The binder covers a largely hydrophobic face of β-strands on a cupin domain-containing protein from the Asgard group, and lays one of its own strands alongside the target's N-terminal strand.

Target sequence: MFEKRIEDLPEMDFRGIREDVASKVFGCTLVPTMASGIKITLTRVEPQGEFSTHKDQYHHVLYFLSGHGVGWLDSDEYEVKAGRAVRIPAGTLHGYRNNSSETMTLLTINIPADEI

The starting minibinder, 74 residues long: DEFDELLEELEDYSDDDIVSMGNLKLYKTPDPNEAYVYVPEDDGGKITELLLYVSLKNGKVDIYKLVKDADDLQ

The predicted pose of the binder on its target:
Amino acid sequence: MFEKRIEDLPEMDFRGIREDVASKVFGCTLVPTMASGIKITLTRVEPQGEFSTHKDQYHHVLYFLSGHGVGWLDSDEYEVKAGRAVRIPAGTLHGYRNNSSETMTLLTINIPADEI
Amino acid sequence: DEFDELLEELEDYSDDDIVSMGNLKLYKTPDPNEAYVYVPEDDGGKITELLLYVSLKNGKVDIYKLVKDADDLQ
Repeated sequence: MFEKRIEDLPEMDFRGIREDVASKVFGCTLVPTMASGIKITLTRVEPQGEFSTHKDQYHHVLYFLSGHGVGWLDSDEYEVKAGRAVRIPAGTLHGYRNNSSETMTLLTINIPADEI
Repeated sequence: DEFDELLEELEDYSDDDIVSMGNLKLYKTPDPNEAYVYVPEDDGGKITELLLYVSLKNGKVDIYKLVKDADDLQ
């Protein structure tokens, strides 16, 4: 199967995610959960939005497409900027914040941990 | 075909530009506003082969998704 499309970012189907630990963080599914358990979403964080410190039972790979901010893994901080890639092993405390006046946009990839 | 041609282009990426987790690979292009994501088919054919390209420029999102098993994304 093949799909090619161009979307206006504001018109994509974004919905609030993890509102228990996230503020102004929205997700739009690009690849629905595959049989393997892998899921890929486009994540948008509005200005002053934050995904507060949490951990998950699955792995993440994050790739920041645009925006600025700060992210963290346990006690280590990193700068959010376009081109920043981050691996987050399952069980690792992590989060990120959009401390700018512009939208932060990233790919969020969820990978099942029991495949290791 | 187009899928195989794209995969051949990814073979030129260095390890420094590839982010791996399990079987999944994310390729950092020279343009920081885009990336490729590749998931290979596993030995038993249980994991469908996927190639995804995404770029974000000027408020536009380009999405290019190739899947070799149509049932996996239905």

All the structures and effects described here are computed, with each predicted complex assessed at its interface, and none is measured. Each design adds mutations to the parent sequence, meaning the best one so far, and is compared with it. Mutations are always in the binder.

Does N33A/E34P/L66I reduce the binder's affinity for the target? Yes, the predicted loss is large. Binder N33, in a loop, hydrogen-bonds to the backbone of target L65, which alanine's side chain cannot do. Proline at 34 keeps a backbone bond to target Y63, but neighbouring binder P32 loses its own, along with its contact with target A82. I66 meets target F2 as leucine did. A disturbed loop is a plausible cause, though no single mutation can be blamed.

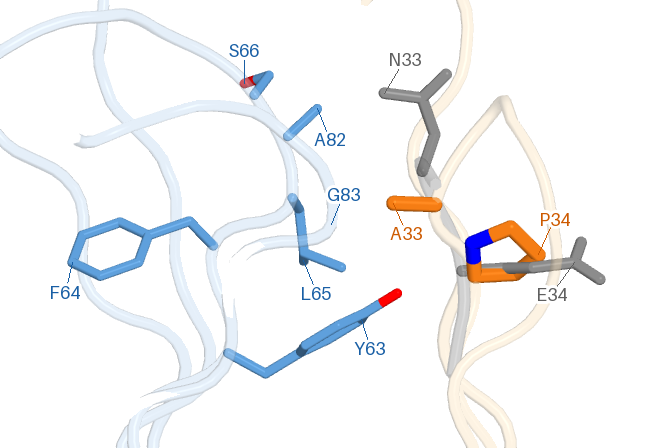
N33A and E34P near target Y63, L65 and A82, with old side chains in gray, new ones in orange and target residues in blue. Throughout, dashed lines are the polar contacts of just the one model drawn; only those that persist from model to model count as bonds in the text.

True or false: the L26H/K65R/L66V design binds less tightly than the parent sequence? True, it is predicted to fare far worse, and the model cannot place it reliably on the target. In the parent, binder L26 rests against target Y63, K65 forms a salt bridge with target E3, and L66 meets target F2. Polar histidine may suit the Y63 patch poorly, but there are no trustworthy new contacts to check.

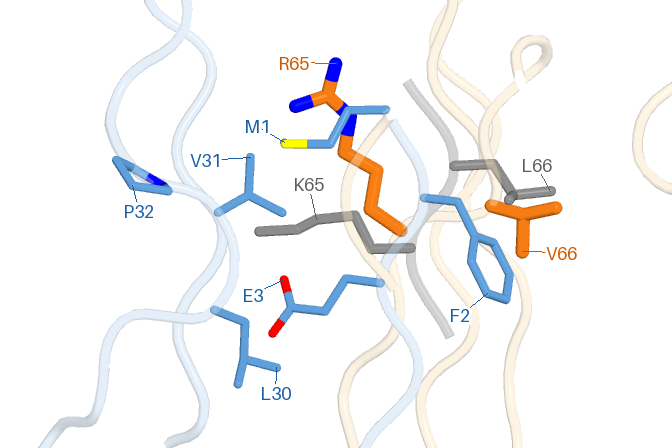
K65R and L66V laid onto the parent's pose, near target F2, E3 and L30.

What's the verdict on L66K? Neutral, with predicted binding about the same. Position 66 lies in the binder's fifth strand, the one paired with the target. Lysine still leans against target F2, probably using the hydrocarbon part of its side chain in place of leucine.

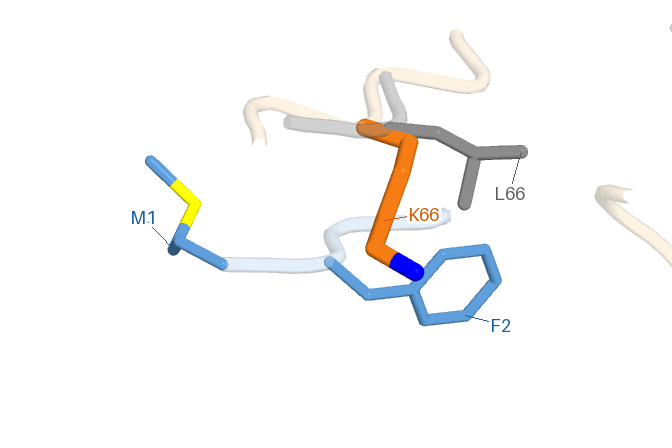
L66K beside target M1 and F2.

Gain, loss or no change from L26I? No real change is predicted. In the second strand, isoleucine keeps leucine's contact with target Y63 and also reaches target V61 and I109. Meanwhile, binder M21 loses touch with target R87, and binder P32 its bond to Y63. This patch seems to accept either hydrophobic shape.

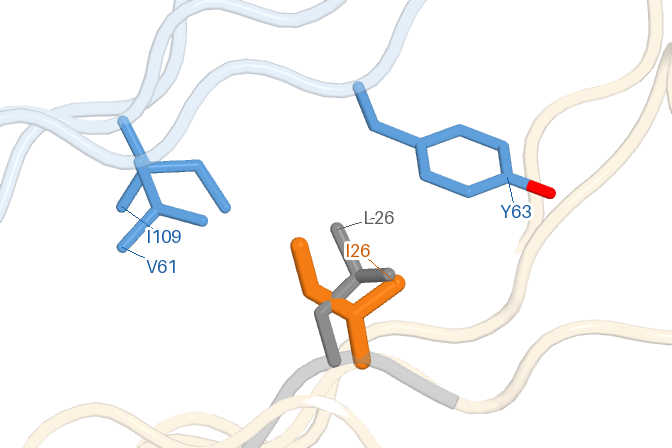
L26I among target V61, Y63 and I109.

Excuse the basic question, but what does I63L do to affinity? It leaves the predicted affinity much as it was. Binder residue 63, in the fifth strand, pairs with target R5 through the backbone and also lies against it. Leucine preserves both interactions and adds target L30, without evident benefit.

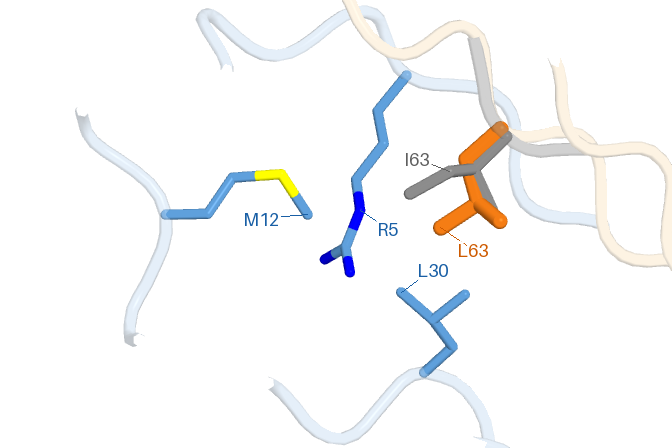
I63L with target R5, M12 and L30.

Can you say what M21L/L24Y/I47V does to the interaction? It loosens it, according to the model. In the binder's first strand, L21 keeps target H59, V61 and I111 but trades R87 for I116. In the second, Y24 keeps target I38 and I111 but trades I109 for E115. In the fourth, V47 meets target M34 instead of S36. A bulky, partly polar tyrosine may fit the cluster of isoleucines less well than leucine, though the other mutations could be responsible.

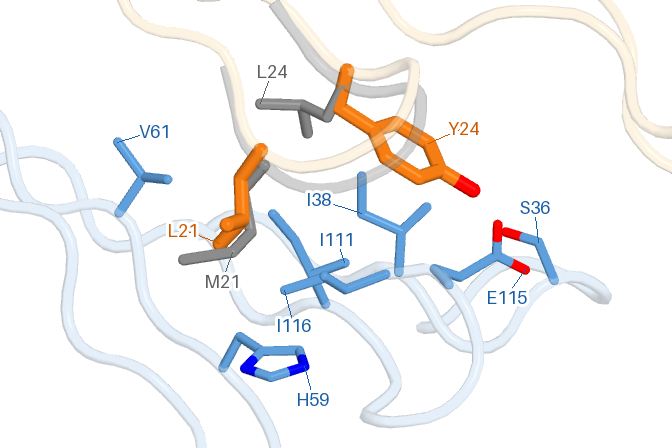
M21L and L24Y near target I38, H59, V61, I111, E115 and I116.

Does L26K weaken binding? Yes, severely in the prediction, which no longer finds a dependable position for the binder. This time the mutation at 26 stands alone. Lysine would put a charge where leucine meets target Y63, close to target V61 and I109. Since isoleucine is tolerated and the histidine design also does badly, the site appears to need a nonpolar side chain.

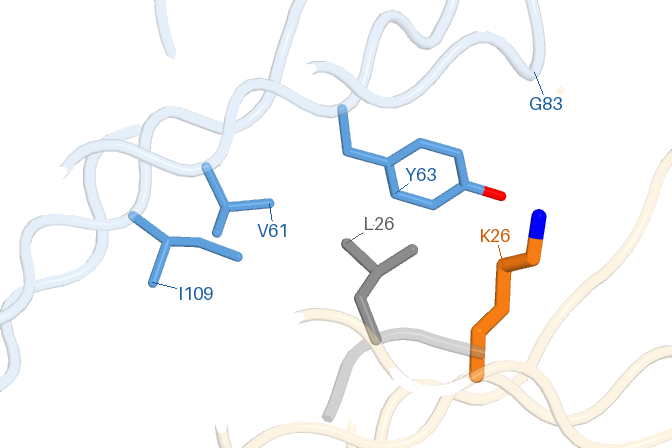
L26K near target V61, Y63 and I109.

True or false: T48V/I63E/L66W loosens the binder's hold? False; predicted binding is roughly equal, although the binder shifts on the target. Position 48 goes from grazing target M34 to having no lasting contact. Glutamate at 63 gives up the pairing with target R5 and only brushes target L9. Tryptophan at 66 leaves target F2 to lie against V31 and bond to the backbone of L30, while binder V67 takes over at F2. The new contacts may offset the lost ones.

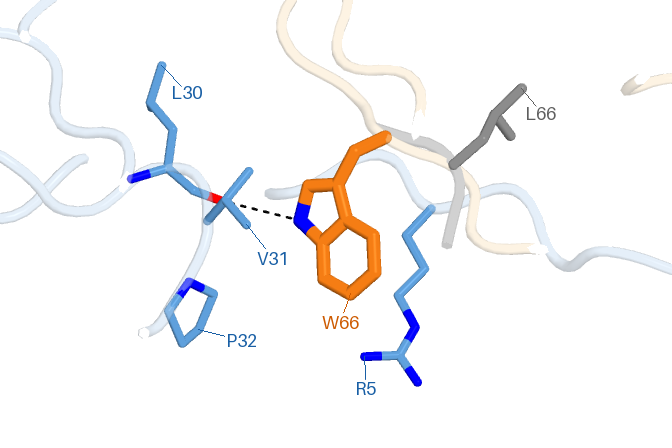
L66W near target L30 and V31, with the old binder laid onto the new pose.

How should we judge K28V/E34S/V37A? As neutral, since predicted binding hardly moves. Valine at loop position 28 still touches target Y63, and serine at 34 keeps the bond to it, which uses the binder's backbone. In the third strand, alanine at 37 scarcely reaches target I40 and I109, where valine sat snugly. In this combination, none of the original side chains seems essential.

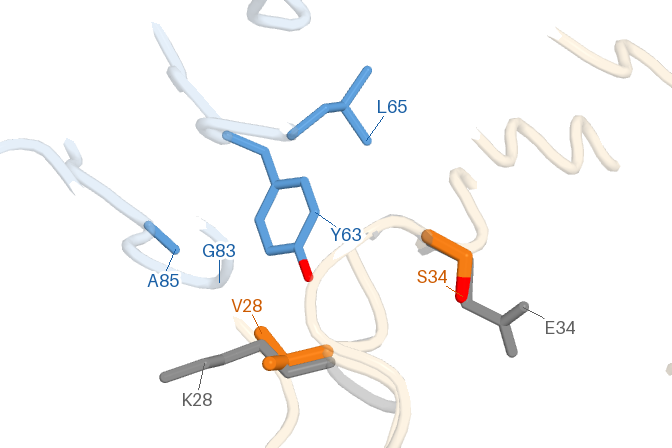
K28V and E34S near target Y63, L65 and G83.

Is M21Y/V37I/K65Y a gain, a loss or no change? No change, by the prediction. Binder Y21 keeps methionine's partners and adds a hydrogen bond to target H59, and I37 stays against target I40 and I109. Y65 gives up the salt bridge to target E3 but keeps the backbone pairing, lies against target L30 and bonds to target R5. Binder P32 and E34 lose their bonds to target Y63, so gains and losses may cancel.

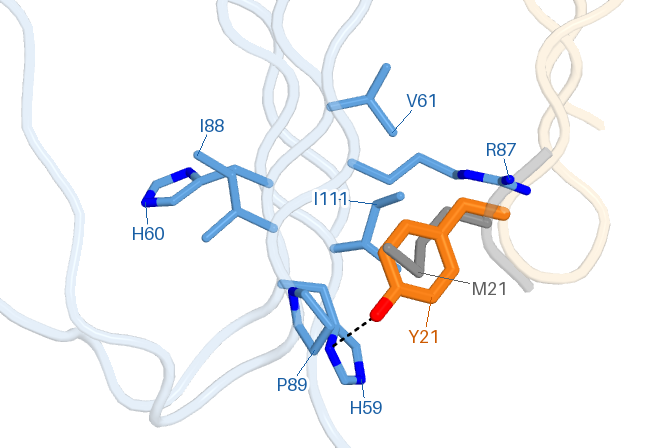
M21Y among target H59, V61, R87 and I111.

Another simple question: what does E2K/N33S/D72E do to affinity? It leaves the computed affinity essentially alone. Binder positions 2, in the first helix, and 72, in the tail, have no persistent target contact before or after. Serine at 33 loses the hydrogen bond to target L65, and binder P32 its pairing with target G83. Losing the N33 bond is therefore unlikely to be the whole explanation for N33A/E34P/L66I.

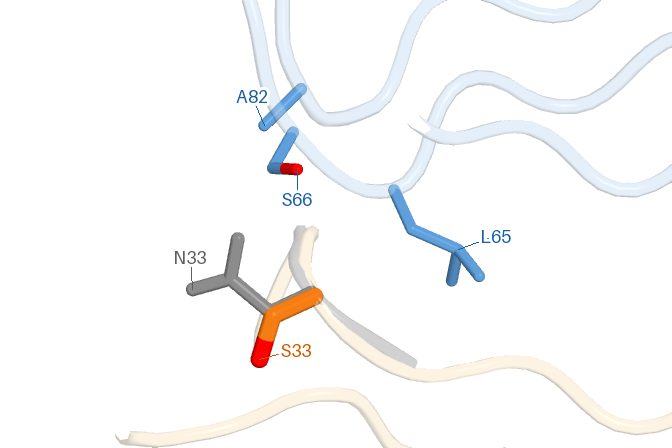
N33S near target L65, S66 and A82.

What does V19F do to the interaction? Nothing notable; it is expected to hold. Valine in the binder's first strand touches target A85 and R87, and the larger phenylalanine extends this to target V61 and V86. There seems to be room for a ring, but covering more surface brings no clear reward.

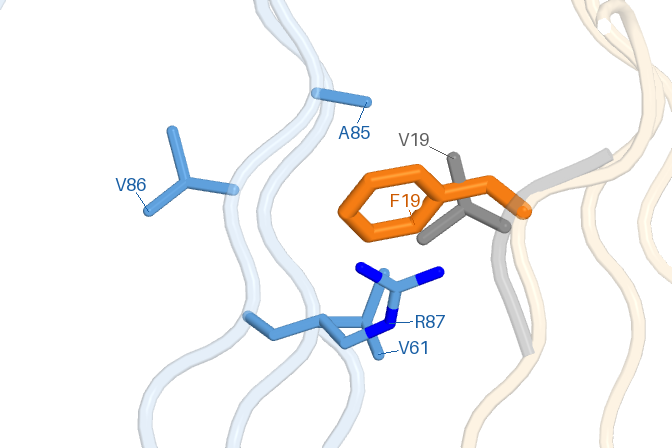
V19F against target V61, A85, V86 and R87.

Does V54W lower affinity for the target? Yes, the model predicts a steep drop. Valine in the binder's fourth strand touches target L107, and tryptophan also reaches target L9, L42 and L65. That looks like good hydrophobic packing, but the binder's loop at P32 and N33 loses its hydrogen bonds to target Y63, G83 and L65. The ring may be too large and wedge the surfaces apart. That is an inference, since each of those bonds is also lost in a neutral design.

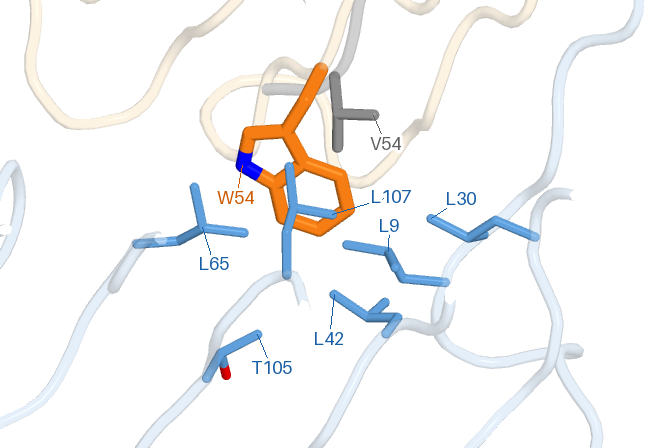
V54W among target L9, L42, L65 and L107.

True or false: the K65N design binds less tightly than the parent sequence? False; the two are predicted to be about level. Asparagine keeps the backbone pairing with target E3 but loses the salt bridge and the bond to target L30. Elsewhere, binder E2, F3 and E41 engage target K4, F2 and S36 respectively, while binder L24 leaves target I111 and binder P32 loses its bonds to target Y63 and G83. As with tyrosine at 65, the salt bridge appears dispensable.

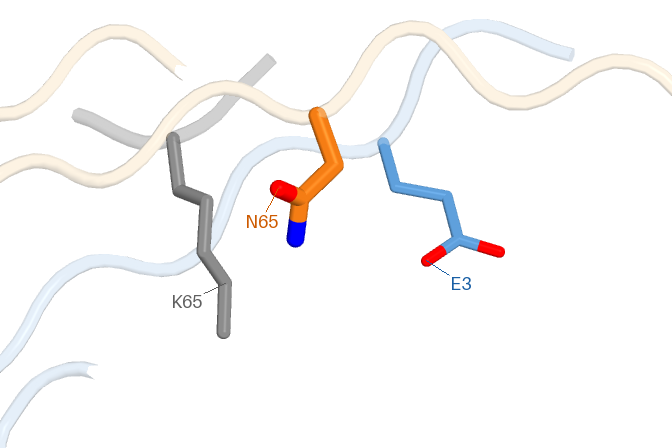
K65N beside target E3, with the old binder laid onto the new pose.

What's the verdict on D72L? Neutral, with no appreciable change in modelled binding. Neither aspartate nor leucine in the binder's tail stays in contact with the target, so the added hydrophobic surface presumably has nothing to work on.

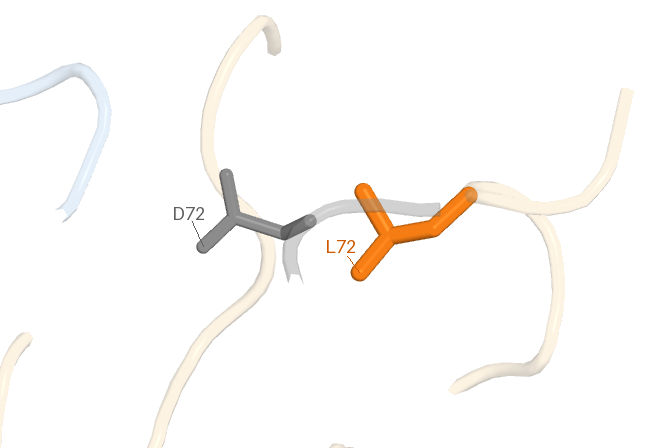
D72L, with the old binder laid onto the new pose and no target residue close enough to draw.

Gain, loss or no change from E49F? A predicted gain, and this design becomes the parent sequence. Neither glutamate nor phenylalanine at this fourth-strand position keeps contact with the target. Binder E2 gains a salt bridge to target K4, F3 meets target F2 and E41 bonds to target S36, while L24 and P32 lose contacts. The same changes accompany the neutral K65N, so they do not explain the gain. Phenylalanine might act through the binder's own fold.

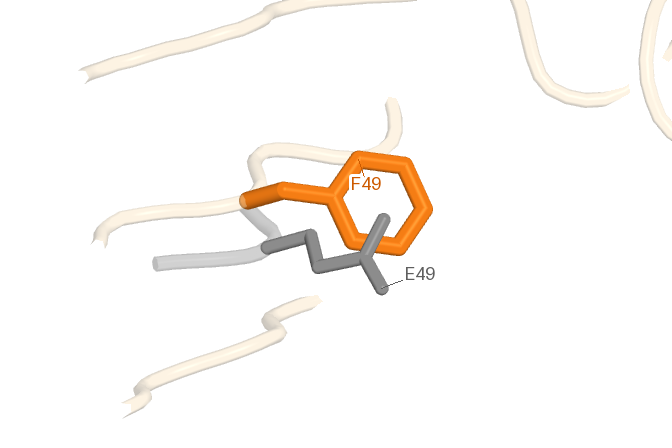
E49F, with no target residue close enough to draw.

And what does A35V/D62I/K65R do to affinity? It raises the predicted affinity, and these mutations are carried forward with E49F. In the binder's third strand, valine at 35 keeps alanine's contact with target Y63 and adds target L65. In the fifth, isoleucine at 62 touches target K4 as well as the I6 that aspartate met. R65 retains the backbone pairing with target E3. Nearby, binder L52 takes over target L107 from V54, and P32 regains its bond to Y63. Better nonpolar packing at 35 and 62 is a reasonable explanation, but no mutation here is tested alone.

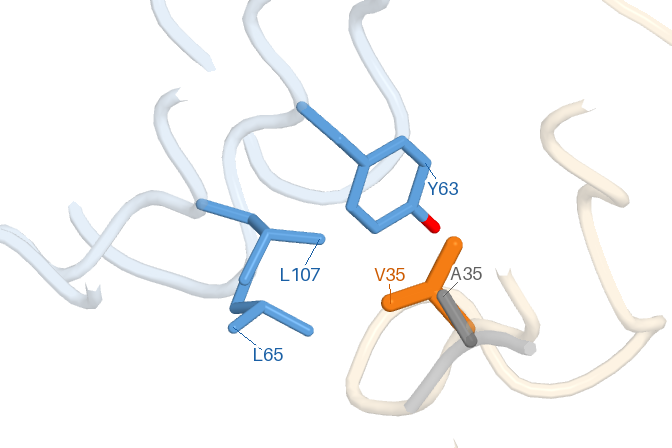
A35V near target Y63, L65 and L107.

The best design overall carries A35V/E49F/D62I/K65R. It is predicted to bind better than the start, with a confidently modelled interface.

Its sequence: DEFDELLEELEDYSDDDIVSMGNLKLYKTPDPNEVYVYVPEDDGGKITFLLLYVSLKNGKVIIYRLVKDADDLQ

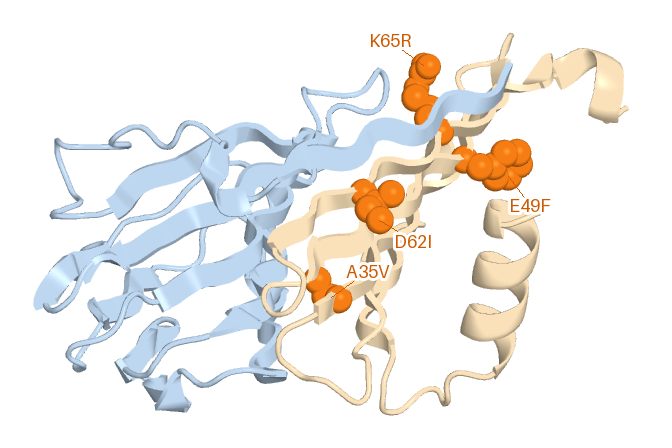
The final complex, with the target in pale blue, the binder in pale orange and the side chains that differ from the start as orange spheres.

The predictions favor a binder that pairs its backbone, from G59 to V67, with the target's strand from M1 to L9. Side chains along this stretch are fairly forgiving: 63, 65 and 66 all accept substitutions, and the salt bridge to target E3 is optional. Isoleucine at 62, over target K4 and I6, belongs to the best combination.

On the hydrophobic face, they favor nonpolar side chains of moderate size. In the binder, that means leucine or isoleucine at 26 and valine at 35 around target Y63, methionine at 21 by target H59 and V61, leucine at 24 against target I38 and I109, and valine at 54 near target L107. Phenylalanine at 49 helps without touching the target. The clearest things to avoid are lysine at 26 and tryptophan at 54. Histidine at 26, M21L/L24Y/I47V and N33A/E34P also call for caution, though the evidence against them comes only from combined mutations.